User: The target is an RNA-directed DNA polymerase from Actinomycetes, possibly just one domain: MSNPEQTKELVRRLLADTCEICQSSGEVEVHQIKALTELATFGEPLPDWTRIMRARRRKTLVVCRDCHDRVHHR

The starting antibody Fv is: VH: EVQLVESGGGLVQPGGSLRLSCAASGFTFYNYQISWVRQAPGKGLEWVASIWPEDGVKDYADSVKGRFTISADTSKNTAYLQMNSLRAEDTAVYYCARLDLMTFTFALWGQGTLVTVSS VL: DIQMTQSPSSLSASVGDRVTITCRASQDIYNYLAWYQQKPGKAPKLLIYSASSLQSGVPSRFSGSGSGTDFTLTISSLQPEDFATYYCQQDYSTPYTFGQGTKVEIK

Computed backbone of the complex, before any changes:
């Protein structure tokens, strides 16, 4: 996100230092997508982490490295 | 051509039940969050419930939790609001709206359907 | 829950006037704010998203400003078709609350 206010909000989430998938503390990083439509395939089940992004209505997740590796493997 | 159409409103007694429908056309219903927003006569807008049709993730306003159930039938491109244990304060026009997935705002609304709860 | 407070509750203005409506959030909502217009008997119409971005098809006399807790909708030169009630809504977090509305009446 290039919007200053949305960047400010993301920094706050990074400073909270908590994985938004598993709730572990420490060493978090950002996963980002362009649009929530990237999360959907028509007629196919979505990975569980995509439901977290949808519920939060955000195109970013703040995640620990282990969860971030899982997101990339889909 | 893209549209939402609500139906199922009417007059019901307190304690009664009613099911509203929100029929979608002109877009891929499965991919979009659908919300219900209501407006009591002469009053403001109140968000009621939302659903993601693909995975069935739902959310409700506290004022309706335990009494209302949102659902979706992707084969019919239709969302539903099952309203039980209705009260006079549930009297409102009920709109359905589609969430824009880029901006997270409601640019697409139906025309609304009136629910009246009175003796 | 995040409370959204609009002011004024109503106003009367003449065609051509500059009209300003404010919306205050009970906590920081960054720029996660939308403005809607509603005419009697009609569904709401989105005007502004992300506090200041103009929705496609909305006349340029409408503008939004502000961030954090204080937001403003401005109509630079009021037109007869702008007679309506205006609502802000925060889309920062559930429950996605609306302001109570501001009714704009044309003299």
């Amino acid at each position: 996100m290039s919007n200053p206010e949305q960047t400010k909000e993301l920094v706050r989430r990074l400073l909270a230092d908590t994985c938004e998938i598993c709730q572990s503390s420490g060493e978090v990083e950002v996963h980002q997508i362009k649009a929530l439509t990237e999360l959907a395939t028509f007629g196919e089940p979505l990975p569980d982490w995509t439901r977290i992004m949808r519920a939060r209505r955000r195109k970013t997740l703040v995640v620990c490295r282990d969860c971030h590796d899982r997101v990339h493997h889909r | 051509e893209v549209q939402l159409v609500e139906s199922g409103g009417g007059l019901v007694q307190p304690g009664g039940s009613l099911r509203l429908s929100c029929a979608a056309s002109g877009f891929t219903f499965y991919n979009y969050q659908i919300s219900w927003v209501r407006q009591a006569p002469g009053k403001g807008l109140e968000w009621v419930a939302s659903i993601w049709p693909e995975d069935g993730v739902k959310d409700y306003a506290d004022s309706v939790k335990g009494r209302f159930t949102i659902s979706a039938d992707t084969s019919k491109n239709t969302a539903y609001l099952q309203m039980n244990s209705l009260r006079a304060e549930d009297t409102a026009v009920y709109y359905c709206a589609r969430l824009d997935l880029m901006t997270f705002t409601f640019a697409l609304w139906g025309q609304g359907t009136l629910v009246t709860v009175s003796s | 829950d995040i409370q959204m407070t609009q002011s004024p509750s109503s106003l009367s203005a003449s065609v051509g006037d500059r009209v300003t409506i404010t919306c205050r959030a009970s906590q920081d909502i960054y720029n996660y704010l939308a403005w809607y217009q509603q005419k009697p008997g009609k569904a709401p119409k989105l005007l502004i998203y992300s506090a200041s971005s103009l929705q496609s098809g909305v006349p340029s006399r409408f503008s939004g400003s502000g961030s954090g807790t204080d937001f403003t909708l401005t109509i630079s030169s009021l037109q007869p078709e702008d007679f309506a009630t205006y609502y802000c809504q925060q889309d920062y977090s559930t429950p996605y609350t609306f302001g109570q509305g501001t009714k704009v009446e044309i003299k």

Where do they meet?

Reply: The heavy chain covers target Leu36 and a basic stretch from Arg51 to Lys59. The light chain meets the first helix, around Glu5 to Arg12, and reaches Arg58. Binder residues carry H: or L:, target residues have no prefix, and numbering runs sequentially along each chain. These structures and binding effects may be plausible, but all are computed, not measured.

User: What's the predicted outcome of H:valine 57 to leucine with L:asparagine 31 to glycine?

Reply: A large improvement, making this mutant the incumbent. H:Val57 touches only Arg51, while the longer leucine also reaches Arg54 and Ala55. L:Gly31 gives up hydrogen bonds to Asn3 and Gln6, and elsewhere H:Ser50 gains one to Arg57. Better packing may help, but neither change is isolated.

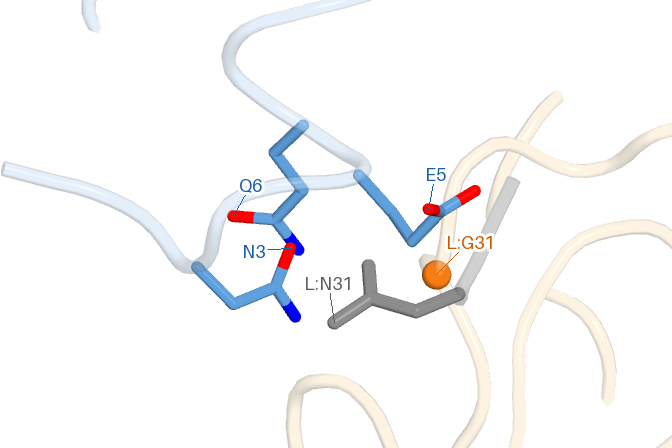
L:Asparagine 31 to glycine beside Asn3, Glu5 and Gln6, with the old side chain gray, the new orange and the target blue. The close-ups each come from a single predicted structure, whose polar contacts are dashed; a bond that most other predictions lack is treated as absent in the text.

User: Are H:methionine 102 to isoleucine and H:phenylalanine 104 to glutamine tolerated together?

Reply: No, predicted affinity falls sharply. H:Met102 rests on Ala35 and makes a backbone hydrogen bond to Lys59, while H:Phe104 lies against Leu36, Arg57, Arg58 and Lys59. The mutant has no reliable pose; polar glutamine may replace that ring poorly.

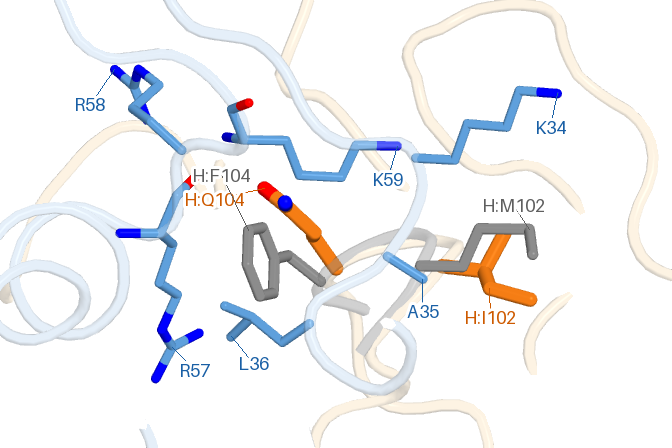
Both changes, at H:102 and H:104, overlaid on the earlier pose near Ala35, Leu36 and Lys59.

User: Is H:phenylalanine 104 to glutamine with L:tyrosine 92 to lysine better than the incumbent, worse or the same?

Reply: Far worse, by prediction, and again without a dependable pose. L:Tyr92 normally contacts Glu9, with a backbone hydrogen bond to Arg58. Glutamine is common to both setbacks, which makes it suspect without proving it responsible.

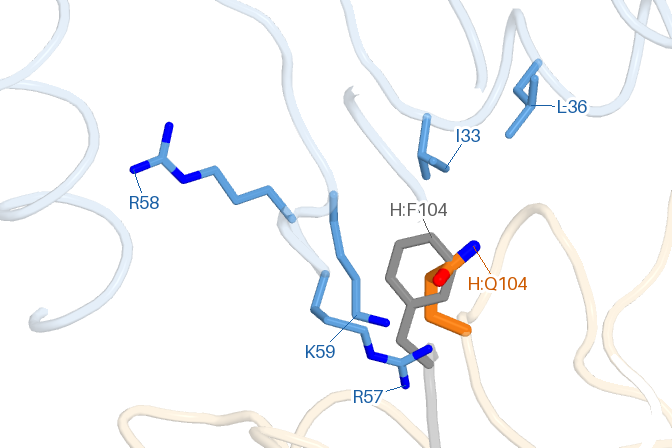
H:Phenylalanine 104 to glutamine near Leu36, Arg57, Arg58 and Lys59.

User: Does H:leucine 99 to tyrosine with L:tyrosine 92 to histidine weaken or strengthen the association?

Reply: It greatly weakens the modelled association, leaving the binder's placement uncertain. H:Leu99 sits against Arg57, where a bulkier ring might not fit, though the histidine could also contribute.

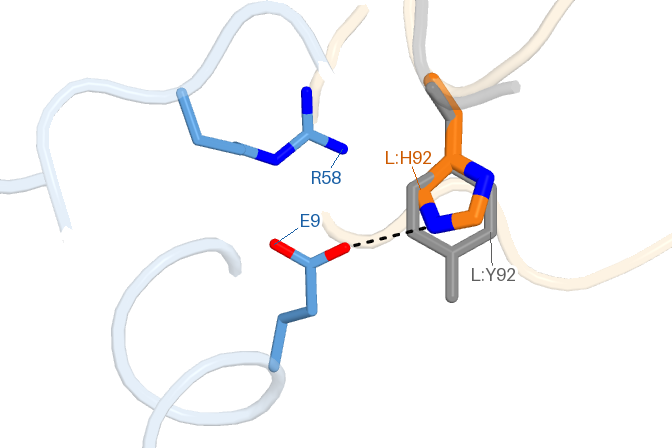
L:Tyrosine 92 to histidine beside Glu9 and Arg58.

User: Does H:tyrosine 30 to serine with H:glutamate 54 to aspartate improve affinity?

Reply: No, computed affinity drops steeply. H:Tyr30 covers Gly43, Glu44 and Pro45, whereas serine holds no lasting contact. H:Asp54 forms a salt bridge with Arg54 but loses glutamate's contacts with Pro45 and Leu46. The bridge apparently cannot repay the lost packing.

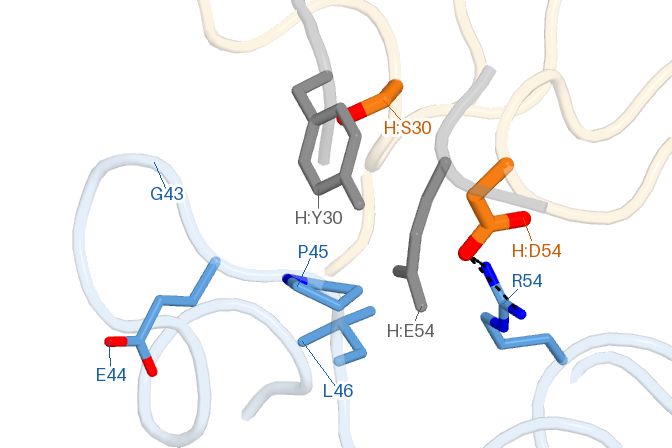
H:Tyrosine 30 to serine and H:glutamate 54 to aspartate, with Gly43 through Leu46 and Arg54.

User: What's the outcome of L:aspartate 28 to arginine?

Reply: A large predicted reduction, with no trustworthy pose. L:Asp28 sits near the like-charged Glu5, so that contact doesn't explain the loss. Nearby Lys8 and Arg12 may repel an arginine.

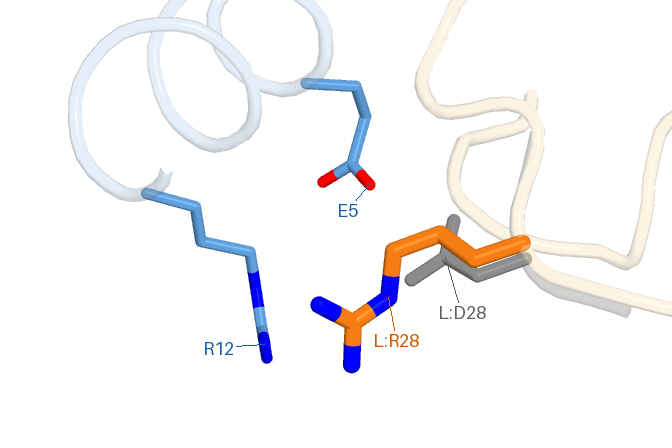
L:Aspartate 28 to arginine overlaid on the earlier pose, with Glu5 and Arg12.

User: Is H:serine 35 to alanine with L:tyrosine 32 to phenylalanine tolerated?

Reply: No, much of the predicted affinity is lost, and the pose is unresolved. Each change removes a hydroxyl. H:Ser35 only grazes Arg57, but L:Tyr32 contacts Gln6 and hydrogen-bonds to Arg58, making its hydroxyl the likelier loss.

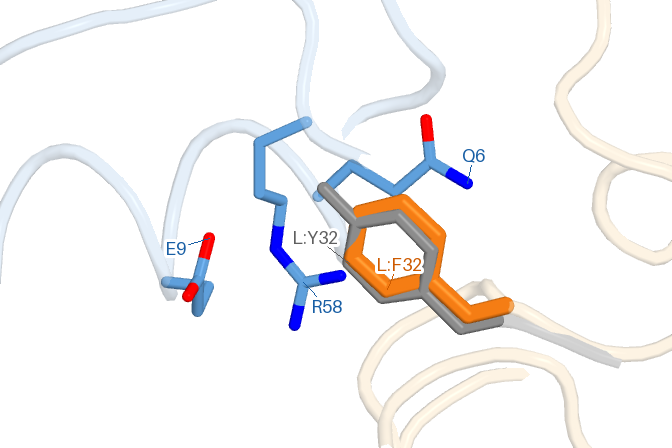
L:Tyrosine 32 to phenylalanine overlaid on the earlier pose, with Gln6, Glu9 and Arg58.

User: How does H:aspartate 55 to glycine with L:glycine 31 to serine compare with the incumbent?

Reply: It is predicted to be much worse, with no convincing placement. Glycine cannot make the salt bridges of H:Asp55 to Arg51 and Arg54. That seems the larger cost, since L:Gly31 only brushes the target.

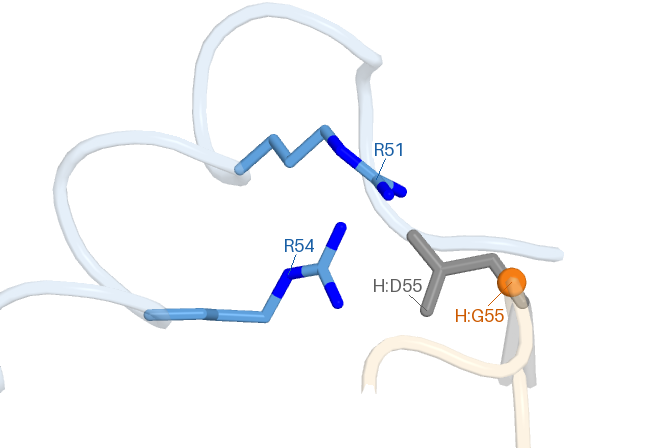
H:Aspartate 55 to glycine overlaid on the earlier pose, with Arg51 and Arg54.

User: Does H:glutamate 54 to serine with L:tyrosine 92 to asparagine weaken or strengthen binding?

Reply: Neither, as modelled, so the incumbent stays. H:Ser54 loses the hold on Leu46, while L:Asn92 trades Glu9 packing for another hydrogen bond to Arg58. Unless these offset each other, glutamate is dispensable, pointing to H:Tyr30 in the earlier loss.

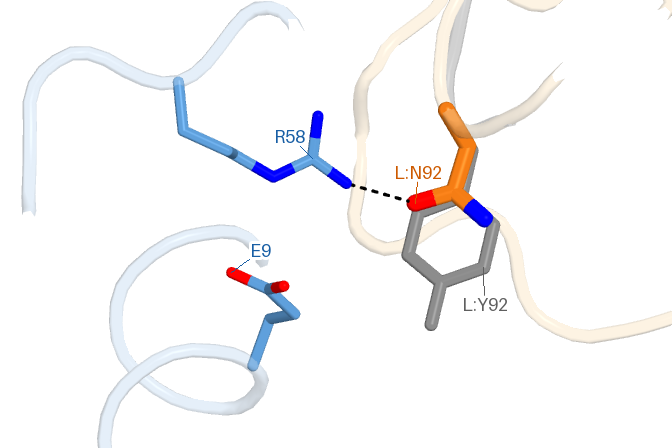
L:Tyrosine 92 to asparagine beside Glu9 and Arg58.

User: Does L:tyrosine 96 to tryptophan improve affinity?

Reply: No, predicted affinity holds steady, and tyrosine stays. Either ring lies against Arg57, and the larger one finds no new partner.

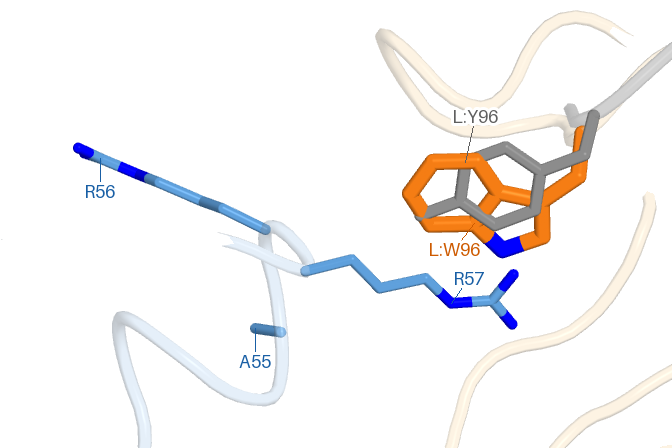
L:Tyrosine 96 to tryptophan near Ala55, Arg56 and Arg57.

User: What's the outcome of H:phenylalanine 104 to arginine?

Reply: A large reduction in computed binding. Arginine hydrogen-bonds to the Arg57 backbone but loses the packing on Leu36, Arg58 and Lys59, and puts positive charge near Arg58. This site seems to need a hydrophobic group against leucine and the aliphatic stems of the basic residues.

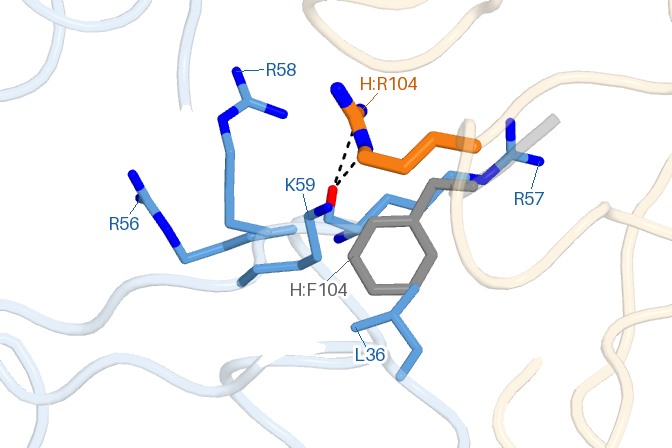
H:Phenylalanine 104 to arginine among Leu36, Arg57, Arg58 and Lys59.

User: Is L:serine 52 to phenylalanine tolerated?

Reply: Yes, and predicted affinity improves, giving a new incumbent. Serine has no consistent contact, whereas the ring reaches Asn3 and Glu5. That added surface probably outweighs the contacts lost between L:Ser67 and Glu5 and between H:Thr28 and Phe42.

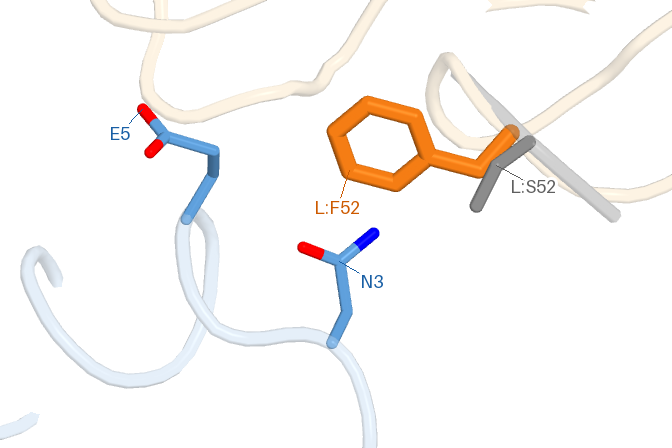
L:Serine 52 to phenylalanine beside Asn3 and Glu5.

User: Is H:phenylalanine 104 to tyrosine with L:tyrosine 92 to histidine better, worse or the same?

Reply: About the same in the predictions, so neither is kept. H:Tyr104 preserves the ring's packing and adds a hydrogen bond to the Arg58 backbone, while L:His92 hydrogen-bonds to Glu9. Histidine's acceptance here suggests H:Tyr99 caused the earlier setback.

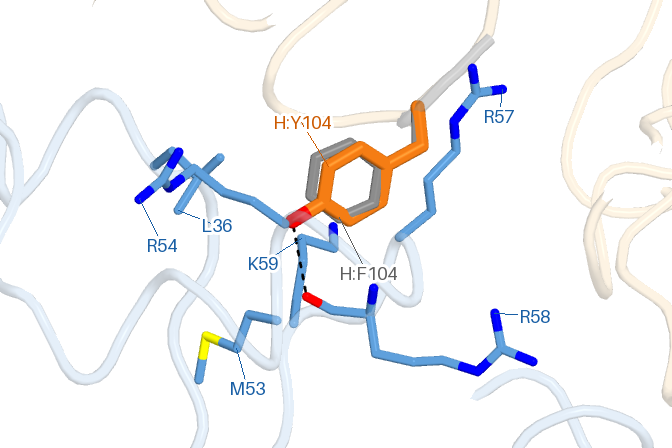
H:Phenylalanine 104 to tyrosine among Leu36, Arg57, Arg58 and Lys59.

User: Does H:asparagine 31 to tryptophan with H:phenylalanine 104 to leucine weaken or strengthen the association?

Reply: It strengthens the predicted association, and this mutant becomes the incumbent. H:Asn31 merely skims Ala40 and Glu44, while tryptophan settles against Ala40 and Leu46, though H:Tyr30 loses contacts. H:Leu104 lets go of Arg57 but keeps Leu36, Arg58 and Lys59, so a ring seems optional. The credit cannot be divided.

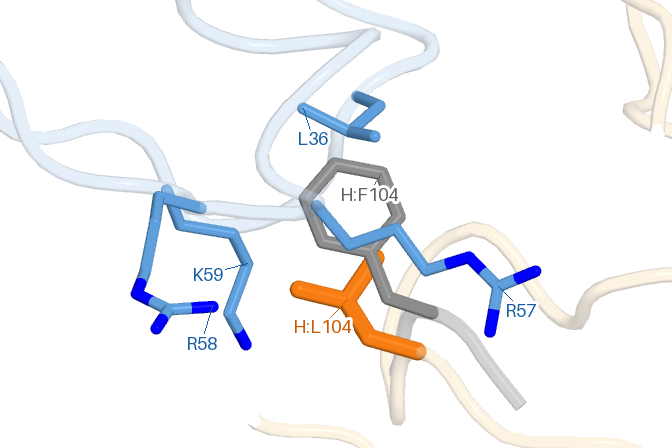
H:Phenylalanine 104 to leucine among Leu36, Arg57, Arg58 and Lys59.

User: Does H:leucine 57 to isoleucine with L:tyrosine 96 to tryptophan improve affinity?

Reply: No, modelled affinity drops. Isoleucine keeps Arg51 and Arg54 but, like valine, misses Ala55. L:Trp96 still meets Arg57 and is neutral alone in an earlier mutant, so isoleucine's branching near the backbone is the likelier cause.

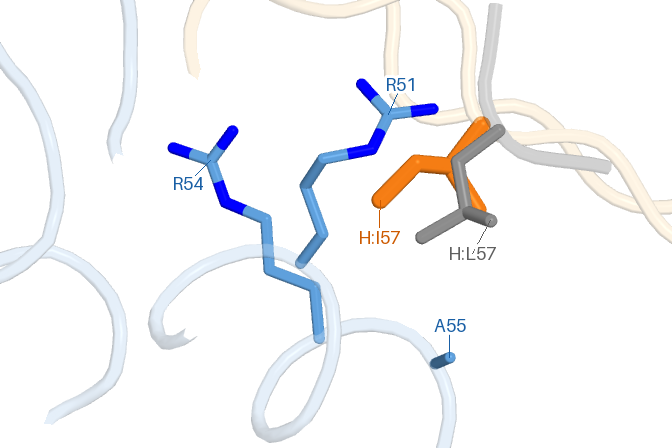
H:Leucine 57 to isoleucine beside Arg51, Arg54 and Ala55.

User: Which design is best overall?

Reply: The one carrying H:Trp31, H:Leu57, H:Leu104, L:Gly31 and L:Phe52, predicted to bind far better than the start: VH: EVQLVESGGGLVQPGGSLRLSCAASGFTFYWYQISWVRQAPGKGLEWVASIWPEDGLKDYADSVKGRFTISADTSKNTAYLQMNSLRAEDTAVYYCARLDLMTLTFALWGQGTLVTVSS VL: DIQMTQSPSSLSASVGDRVTITCRASQDIYGYLAWYQQKPGKAPKLLIYSAFSLQSGVPSRFSGSGSGTDFTLTISSLQPEDFATYYCQQDYSTPYTFGQGTKVEIK

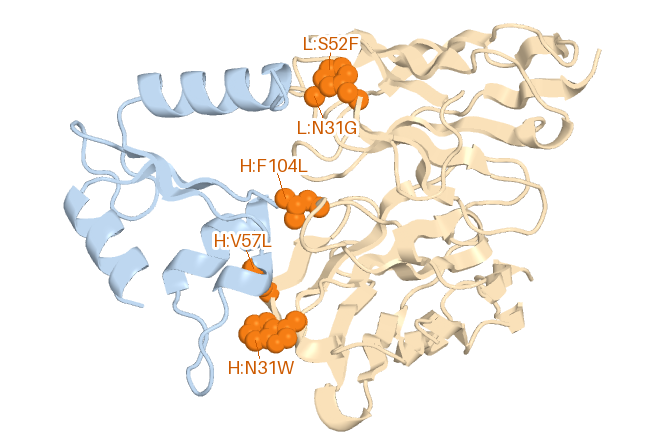
The final complex, with the target pale blue, the binder pale orange and changed side chains as orange spheres.

User: What does this target want from a binder?

Reply: The predictions favor hydrophobic packing around its basic stretch: leucine or an aromatic ring at H:104, and leucine at H:57 and H:99. They favor large rings at the edges, with H:Tyr30 and H:Trp31 by the target's Ala40 to Leu46 segment and L:Phe52 by Asn3 and Glu5. They also support keeping H:Asp55 for Arg51 and Arg54, and L:Tyr32 for Arg58. H:54, L:92 and L:96 appear more forgiving.

They disfavor arginine at H:104 or L:28 and, less certainly because those changes come paired, glutamine at H:104, tyrosine at H:99 and isoleucine at H:57.